Mutating a nanobody against a charged, helical face of an SGNH/GDSL hydrolase

Charged side chains are comfortable in water, so a binder that covers them has to offer something comparable in return. That was the problem on this SGNH/GDSL hydrolase family protein from a Clostridiales bacterium, where the largely helical site mixed acidic and basic residues with tryptophan and methionine. All structures and binding outcomes here were computed, and none was measured.

The target sequence: MIKILFQGDSITDAGRDRQNPRHLGGEASYPLYAAEYVRRAFPDVEFDFLNLGIGGDELWQLEARWQRDCIDLSPDIVSVLIGINDTWHRVDQKREFVPDNEWGNMYACMLGEVKDKTDAKIIIIEEFLLYVPDKETAFRPDVNNKIGVTRAIARRFADAYVPADGLFAAASVKAPPTHWAADGVHPTPDGARLLGKAWAEAAAPIIKELIEKKAK

The starting nanobody: QVQLVESGGGSVQAGGSLRLSCAASGYTENTIFTAWFRQAPGKGDERVAVISARGRYTNYADSVKGRFTISQDNAKNTVYLQMNSLKPEDTALYYCASNDPSSSGFSYSNWGQGTQVTVSS

Predicted structure:
Amino acid sequence: MIKILFQGDSITDAGRDRQNPRHLGGEASYPLYAAEYVRRAFPDVEFDFLNLGIGGDELWQLEARWQRDCIDLSPDIVSVLIGINDTWHRVDQKREFVPDNEWGNMYACMLGEVKDKTDAKIIIIEEFLLYVPDKETAFRPDVNNKIGVTRAIARRFADAYVPADGLFAAASVKAPPTHWAADGVHPTPDGARLLGKAWAEAAAPIIKELIEKKAK
Amino acid sequence: QVQLVESGGGSVQAGGSLRLSCAASGYTENTIFTAWFRQAPGKGDERVAVISARGRYTNYADSVKGRFTISQDNAKNTVYLQMNSLKPEDTALYYCASNDPSSSGFSYSNWGQGTQVTVSS
């Protein structure tokens, strides 16, 4: 059995039952579709998918619960998508953004803890923003900064990386940006399917390796 | 509902060391971060160091990196600032602050009164 944990904020929470970690979310849940694609690709493997996304979480809130909601669970794979609320809340509150090094150091400490205390493989999903005029102006500069930090963190810690901002930029050539996330942040069902498929493709080599390791 | 009391300030010559303590009391179980700030005469507040309640995350201002160390003893509800290689520019009122889970980001809801550090040349 392979245990896979999805972690993050409202984009991961996505209408899940917070009292049941195995409820992966509603029709706009990328964890739900990621699990669908993974099960179809590996039909003879037993998976335990957990979703512990919490709507509204910033990186520091995820860090605060990291022991209970990641380390203690000892998953085979942990997937992290976090950062947009660090941007959004500060735009709303007219406060300065967290400096890149400070935000990155916290993220690095969390992932270092995974490496130190568990055998989990790490998948990082990049922050993304679909074009919506007001959010493009207010959010995009800090989202770009955080994408840069997240890419550096991924080079140090990740076993796979989902370049979600680029993925949605490419998808936006084929359909309007709001088709993928109406408010620029929360995926539609089609946006969630696209992200879930990209996640499953990134995870597949890791899952294959884990299957071979557990067979020994 | 959290009360913070600083101690360990004083006068020291340049190159010397001091250790500051921030003792917390009240409902400390909800603390997420504790930070040390300083205010030099005629200057704004500067956060010099921060530590998470789990102790795993720390961060420092560039002006003190390599010289100051933040640490904690959760059994005593106390956060420390070890200050080494002190410079006259480190002269300031040093005070600690903490936040709770309802805070967004590094917003601090509890503040100590401070302890004076004076570094003579």
């Amino acid at each position: 059995m392979i245990k896979i944990l999805f972690q993050g904020d409202s984009i991961t929470d996505a209408g899940r039952d917070r009292q049941n970690p195995r409820h992966l979310g509603g029709e706009a849940s990328y964890p739900l579709y990621a699990a669908e694609y993974v099960r179809r690709a590996f039909p003879d493997v037993e998976f335990d998918f957990l979703n512990l996304g919490i709507g509204g979480d910033e990186l520091w809130q995820l860090e605060a619960r990291w022991q209970r909601d990641c380390i203690d669970l000892s998953p085979d794979i942990v997937s992290v998508l976090i950062g947009i609320n660090d941007t959004w809340h500060r735009v709303d509150q007219k406060r300065e953004f967290v400096p890149d090094n400070e935000w990155g150091n916290m993220y690095a400490c969390m992932l270092g803890e995974v490496k130190d205390k568990t055998d989990a493989k790490i998948i990082i999903i990049e922050e993304f923003l679909l074009y919506v005029p007001d959010k493009e102006t207010a959010f995009r500069p800090d989202v770009n900064n955080k994408i840069g930090v997240t890419r550096a963190i991924a080079r140090r810690f990740a076993d796979a990386y989902v370049p979600a901002d680029g993925l949605f930029a490419a998808a936006s050539v084929k359909a309007p940006p709001t088709h993928w996330a109406a408010d620029g942040v929360h995926p539609t069902p089609d946006g969630a399917r696209l992200l879930g498929k990209a996640w499953a493709e990134a995870a597949a080599p890791i899952i294959k390796e884990l299957i071979e390791k557990k067979a020994k | 509902q959290v009360q913070l009391v600083e101690s360990g300030g004083g006068s020291v010559q340049a190159g010397g060391s001091l250790r500051l303590s921030c003792a917390a009391s009240g409902y400390t179980e909800n603390t997420i971060f504790t930070a040390w700030f300083r205010q030099a005469p005629g200057k704004g507040d500067e956060r010099v160091a921060v530590i998470s309640a789990r102790g795993r995350y720390t961060n420092y201002a560039d002006s003190v990196k390599g010289r100051f160390t933040i640490s904690q003893d959760n059994a005593k509800n106390t956060v420390y600032l070890q200050m080494n290689s002190l410079k006259p520019e480190d002269t300031a009122l040093y005070y600690c602050a903490s936040n709770d889970p309802s805070s967004s980001g590094f917003s601090y809801s509890n503040w100590g009164q401070g302890t004076q550090v004076t570094v003579s040349s």

Numbering runs sequentially along each chain, not by an antibody scheme. In the starting model, the binder's CDR1 residues Ile32 and Phe33 lay against the target's Trp60, and its framework Arg47 formed a salt bridge with the target's Glu102. CDR2 and CDR3 supplied the rest. Below, mutated residues always belong to the binder, and the residues they touch belong to the target.

The first trial was Arg54→Val in CDR2. The arginine formed salt bridges with Glu63 and Glu113 and hydrogen-bonded to the Glu63 backbone. On this prediction, the mutation would make binding weaker than in the starting design. The variant had no reliable pose, plausibly because valine offers those carboxylates neither a charge nor a side-chain donor.

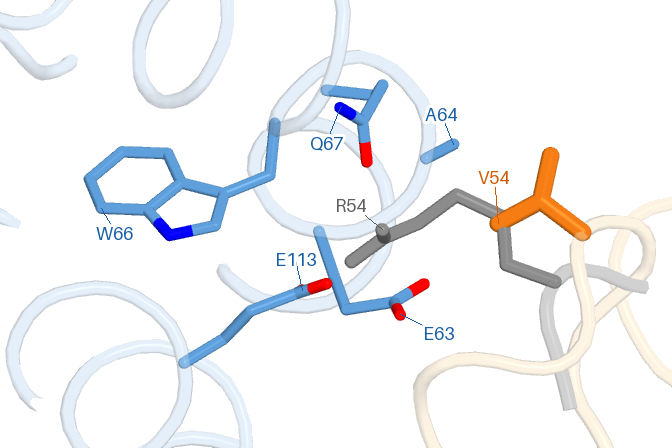
Arg54→Val near the target's Glu63 and Glu113, with the old side chain gray, the new one orange and target residues blue. Here and below, any dashes link polar atoms that lie close in one sampled model; the text goes by what most predictions agree on, which may be fewer bonds.

The second trial combined Ser52→His and Tyr57→Leu in CDR2. Ser52 only grazed Glu63, while Tyr57 rested on Asn105 and Met106 and hydrogen-bonded to the Glu102 backbone. Carrying both, the binder was predicted to attach less firmly. Its placement became uncertain. Histidine adds bulk and leucine lacks the aromatic ring and hydroxyl, but their effects could not be separated.

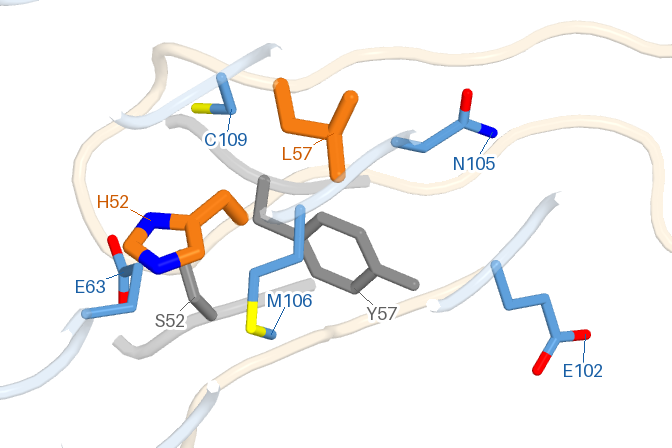
Ser52→His and Tyr57→Leu with the target's Glu63, Glu102, Asn105 and Met106.

The third trial paired Arg54→Asn, at the position bridging Glu63 and Glu113, with Ser104→Thr in CDR3, where serine hydrogen-bonded to Glu58 and Arg95. With these, the modelled binder might well bind less avidly. No trustworthy complex emerged. Threonine keeps a hydroxyl, so the lost charge was the more obvious suspect, though this pair alone could not establish that.

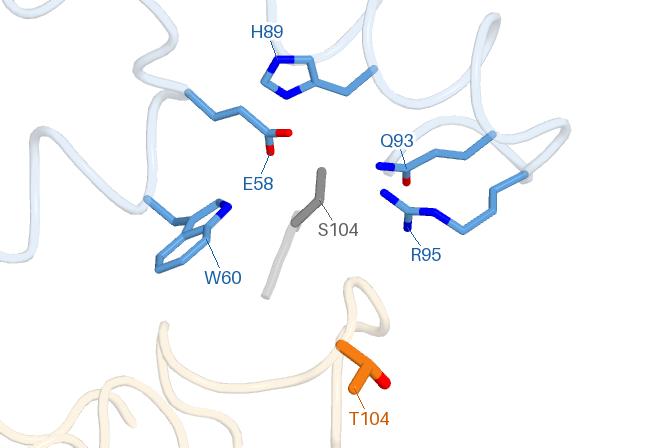
Ser104→Thr near the target's Glu58 and Arg95, with the variant laid onto the earlier design's pose.

The fourth trial, Asn59→Ser, shortened a CDR2 residue that leaned on Glu102. Predicted affinity stood about level with that of the best design so far, and the mutation was not kept. Serine made no lasting contact and Tyr57 lost its hydrogen bond, while Arg56 settled against Cys109. Either the lost contacts mattered little or the new one offset them.

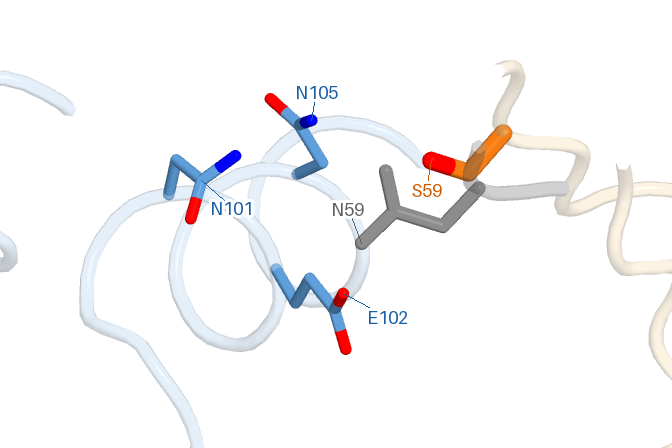
Asn59→Ser beside the target's Asn101, Glu102 and Asn105.

The fifth trial put Arg54→Lys opposite Glu63 and Glu113. The prediction flagged it as probably looser than the best design so far. There was no dependable pose, even with the positive charge retained. Arginine's broad guanidinium can donate hydrogen bonds over a wider span than lysine's amine, which may be what these glutamates required.

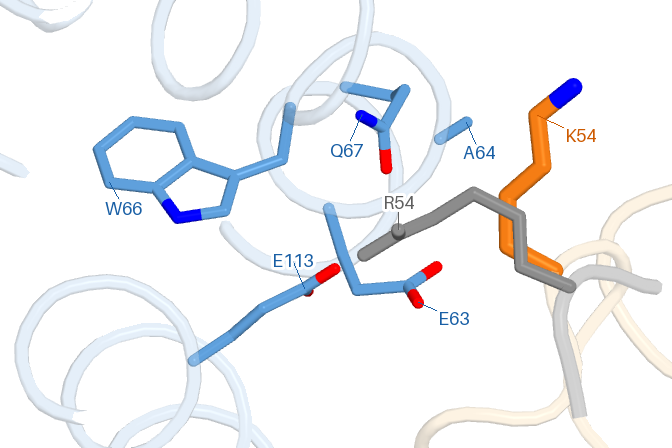
Arg54→Lys near the target's Glu63 and Glu113.

The sixth trial, Arg54→Tyr, replaced the same salt-bridging residue with a long aromatic one. From the model, I'd call it a loser for binding the target. The binder again could not be placed with confidence, suggesting that size and a hydroxyl were no substitute for a guanidinium.

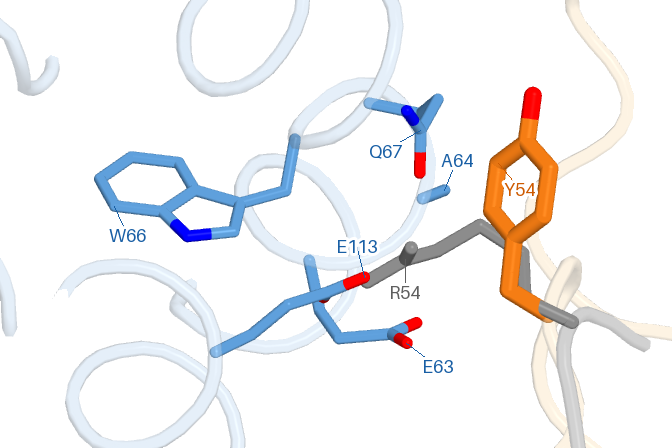
Arg54→Tyr with the target's Glu63, Trp66 and Glu113.

The seventh trial was Pro101→Phe in CDR3, where proline just brushed Trp60 and Gln61. The calculation indicated that it would weaken binding. With no convincing pose, there were no new contacts to interpret. Proline may have been shaping the loop, or the larger ring may not have fitted.

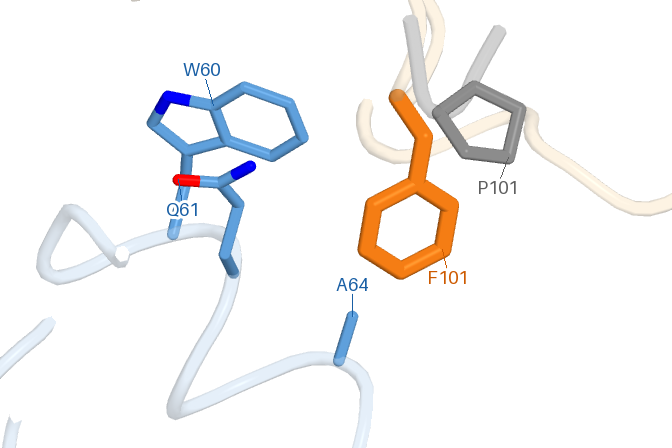
Pro101→Phe near the target's Trp60, Gln61 and Ala64.

The eighth trial tested Arg54→Asn alone, again facing Glu63 and Glu113. Carrying it, the binder was expected to hold on less firmly. The pose was unreliable, presumably because a short, neutral amide could not span the glutamates. This mutation was thus enough to account for the third trial, leaving the effect of Ser104→Thr unknown.

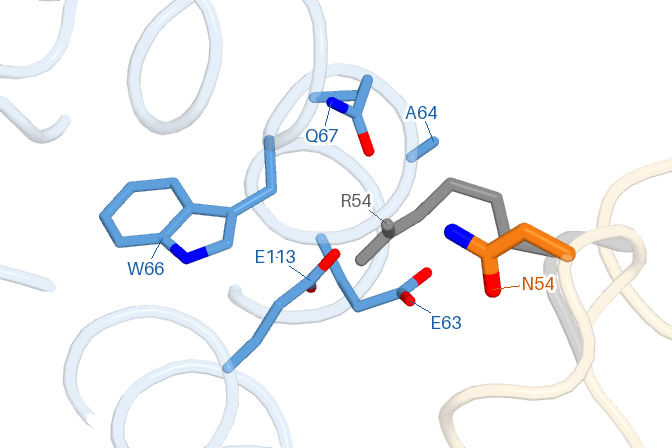
Arg54→Asn near the target's Glu63 and Glu113, with the variant laid onto the earlier design's pose.

The ninth trial, Ser52→Tyr, enlarged the residue at the edge of Glu63. The model suggested that this variant might well bind less avidly. It gave no settled arrangement on the target. Histidine here had also been part of a setback, so the position may have little room for a ring.

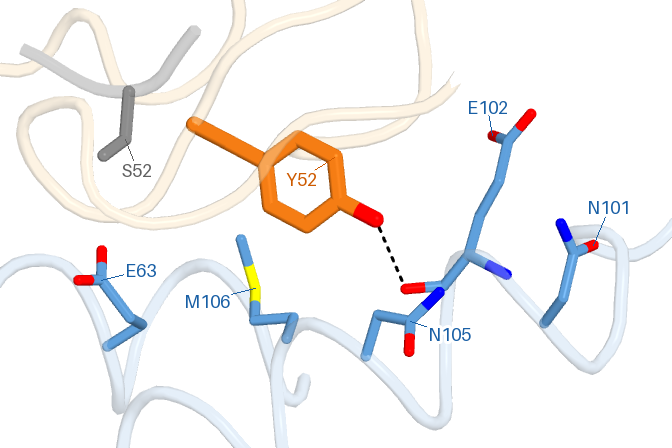
Ser52→Tyr with the target's Glu63, Glu102 and Met106.

The tenth trial was Thr58→Lys, at a CDR2 position with no consistent target contact. Computed affinity stood above that of the starting design, and this became the best design so far. Lysine made no steady contact either, and Tyr57 lost its hydrogen bond to Glu102, so the contacts did not explain the gain. Long-range attraction to the acidic site is only a guess.

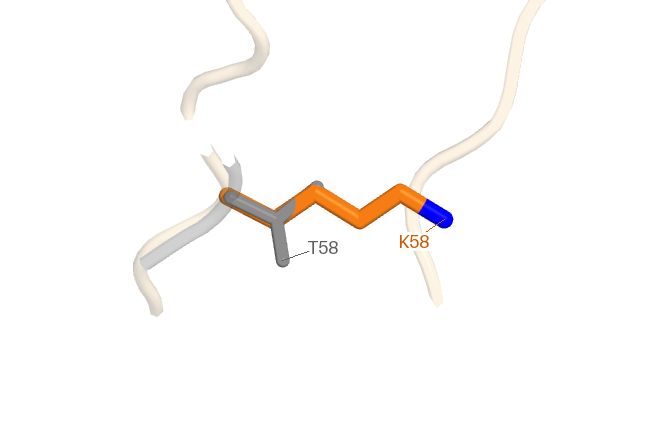
Thr58→Lys, with no target residue close enough to be drawn.

The eleventh trial, on the Lys58 design, was Gly105→Ala in CDR3. The glycine lightly touched Trp60 and Arg90. It came out as probably looser in the prediction and was dropped. Alanine did pack against Trp60, but the loop may have depended on glycine's backbone freedom or lack of bulk.

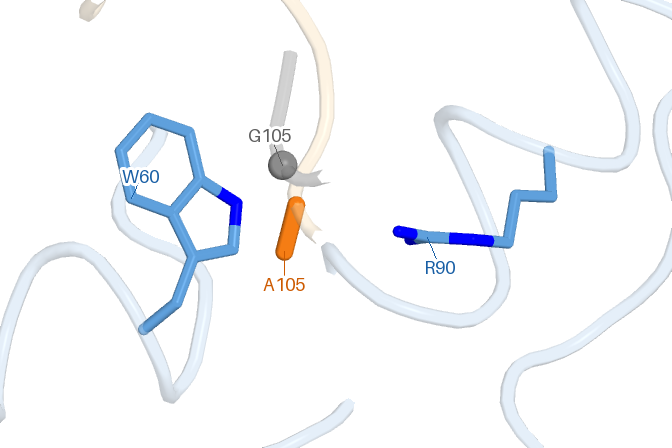
Gly105→Ala beside the target's Trp60 and Arg90.

The twelfth trial combined Thr31→Ile in CDR1 with Ser104→Arg. Thr31 had no regular partner, and Ser104 by now only skimmed Trp60, Gln93 and Arg95. I'd call the pair a big predicted winner for binding, and both were carried forward. Arg104 lay against His89, formed a salt bridge with Asp92 and made a backbone hydrogen bond to Gln93. The binder's Phe106 left Val98, gaining Trp60 and a backbone hydrogen bond to Arg95, and its Arg56 met Cys109. Ile31 still had no steady contact. Arginine's reach offers the more visible explanation, but neither mutation was tested alone.

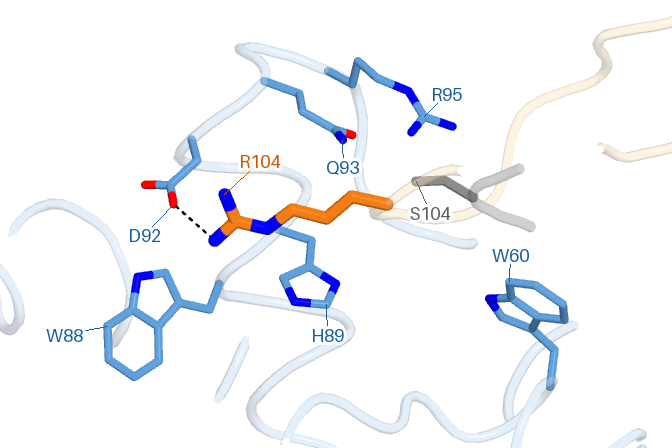
Ser104→Arg with the target's His89, Asp92, Gln93 and Arg95.

The thirteenth trial was Asn99→Val in CDR3, where asparagine made only glancing contact with Trp60. On this prediction, it would strengthen binding, making it the best design so far. Valine packed against Trp60, whose indole probably suited a nonpolar neighbour better than an amide. The binder's Ser103 also gained a backbone hydrogen bond to Gln61, and its Ser107 hydrogen-bonded to Arg95 as Phe106 gave up its own bond there.

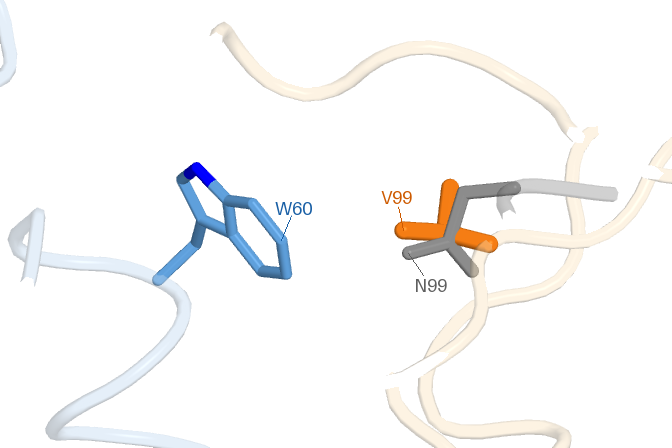
Asn99→Val next to the target's Trp60.

The fourteenth trial, Tyr57→Asn, replaced a ring now lying across Asn105, Met106 and Cys109. With it, the binder was predicted to attach far less firmly, and it was discarded. Asparagine kept only Met106, and Arg56 lost Cys109. New hydrogen bonds to Asn105 from the binder's Lys58 backbone and Asn59 did not make up the difference. Broad aromatic coverage seemed to matter, which would also fit the earlier leucine variant.

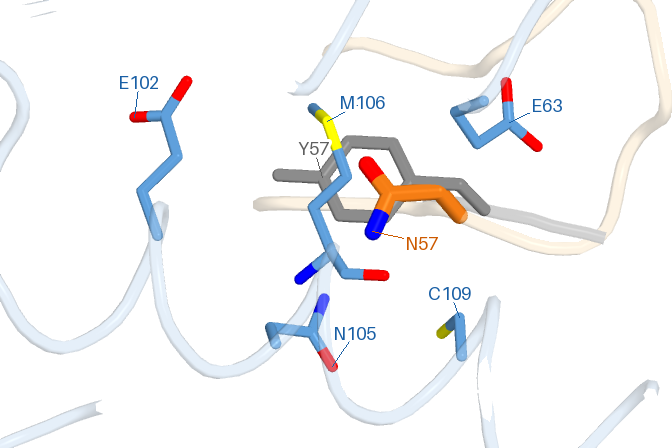
Tyr57→Asn with the target's Asn105, Met106 and Cys109.

The fifteenth trial combined Arg56→Thr and Gly105→Val. Arg56 packed on Cys109 and Glu113 and formed a salt bridge with Asp116, despite the like charge of nearby Lys117. The Gly105 backbone now hydrogen-bonded to Glu58, Arg90 and Arg95. Modelled binding was less avid than for the best design so far, and neither mutation was kept. Thr56 hydrogen-bonded to Glu63, while Val105 pressed against His89, Gln93 and Arg95. The binder's Phe106 regained its bond to Arg95, but its Ser103, Arg104 and Ser107 all lost contacts. The missing salt bridge, the disturbed loop or both could have been responsible.

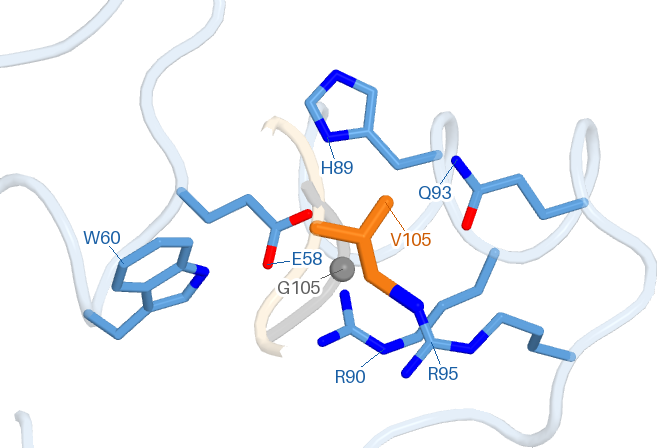
Gly105→Val among the target's Glu58, His89, Arg90, Gln93 and Arg95.

The best design overall came from the thirteenth trial and carried Thr31→Ile, Thr58→Lys, Asn99→Val and Ser104→Arg. It had a confidently modelled interface and was predicted to bind far better than the start.

Its sequence: QVQLVESGGGSVQAGGSLRLSCAASGYTENIIFTAWFRQAPGKGDERVAVISARGRYKNYADSVKGRFTISQDNAKNTVYLQMNSLKPEDTALYYCASVDPSSRGFSYSNWGQGTQVTVSS

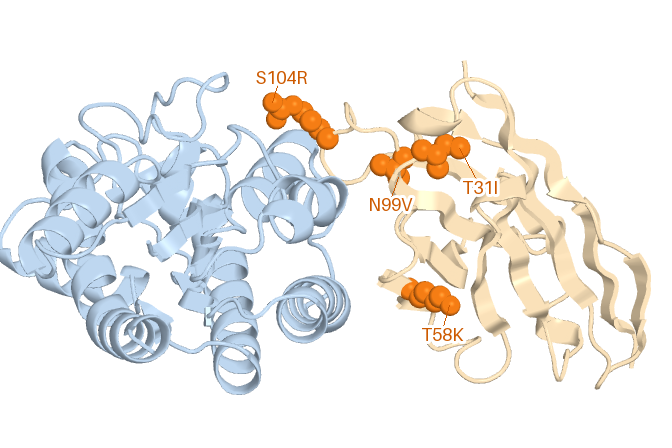
The whole final complex, with the target pale blue, the binder pale orange and side chains that differ from the start as orange spheres.

For this target, the predictions favor arginine at binder position 54, facing the target's Glu63 and Glu113, where even lysine fell short. They favor tyrosine at 57 over the target's Asn105, Met106 and Cys109, and nonpolar company for its Trp60, supplied by the binder's Ile32, Phe33, Val99 and Phe106. Arginines at 56, by the target's Asp116, and 104, by its His89, look useful, though each was changed only alongside another residue. The binder's Arg47 kept its salt bridge with Glu102 but was never varied, and Lys58 helped for unclear reasons. The predictions argue against rings at 52, phenylalanine in place of Pro101, and adding a side chain at Gly105, whose backbone ended up bonded to the target's Glu58, Arg90 and Arg95.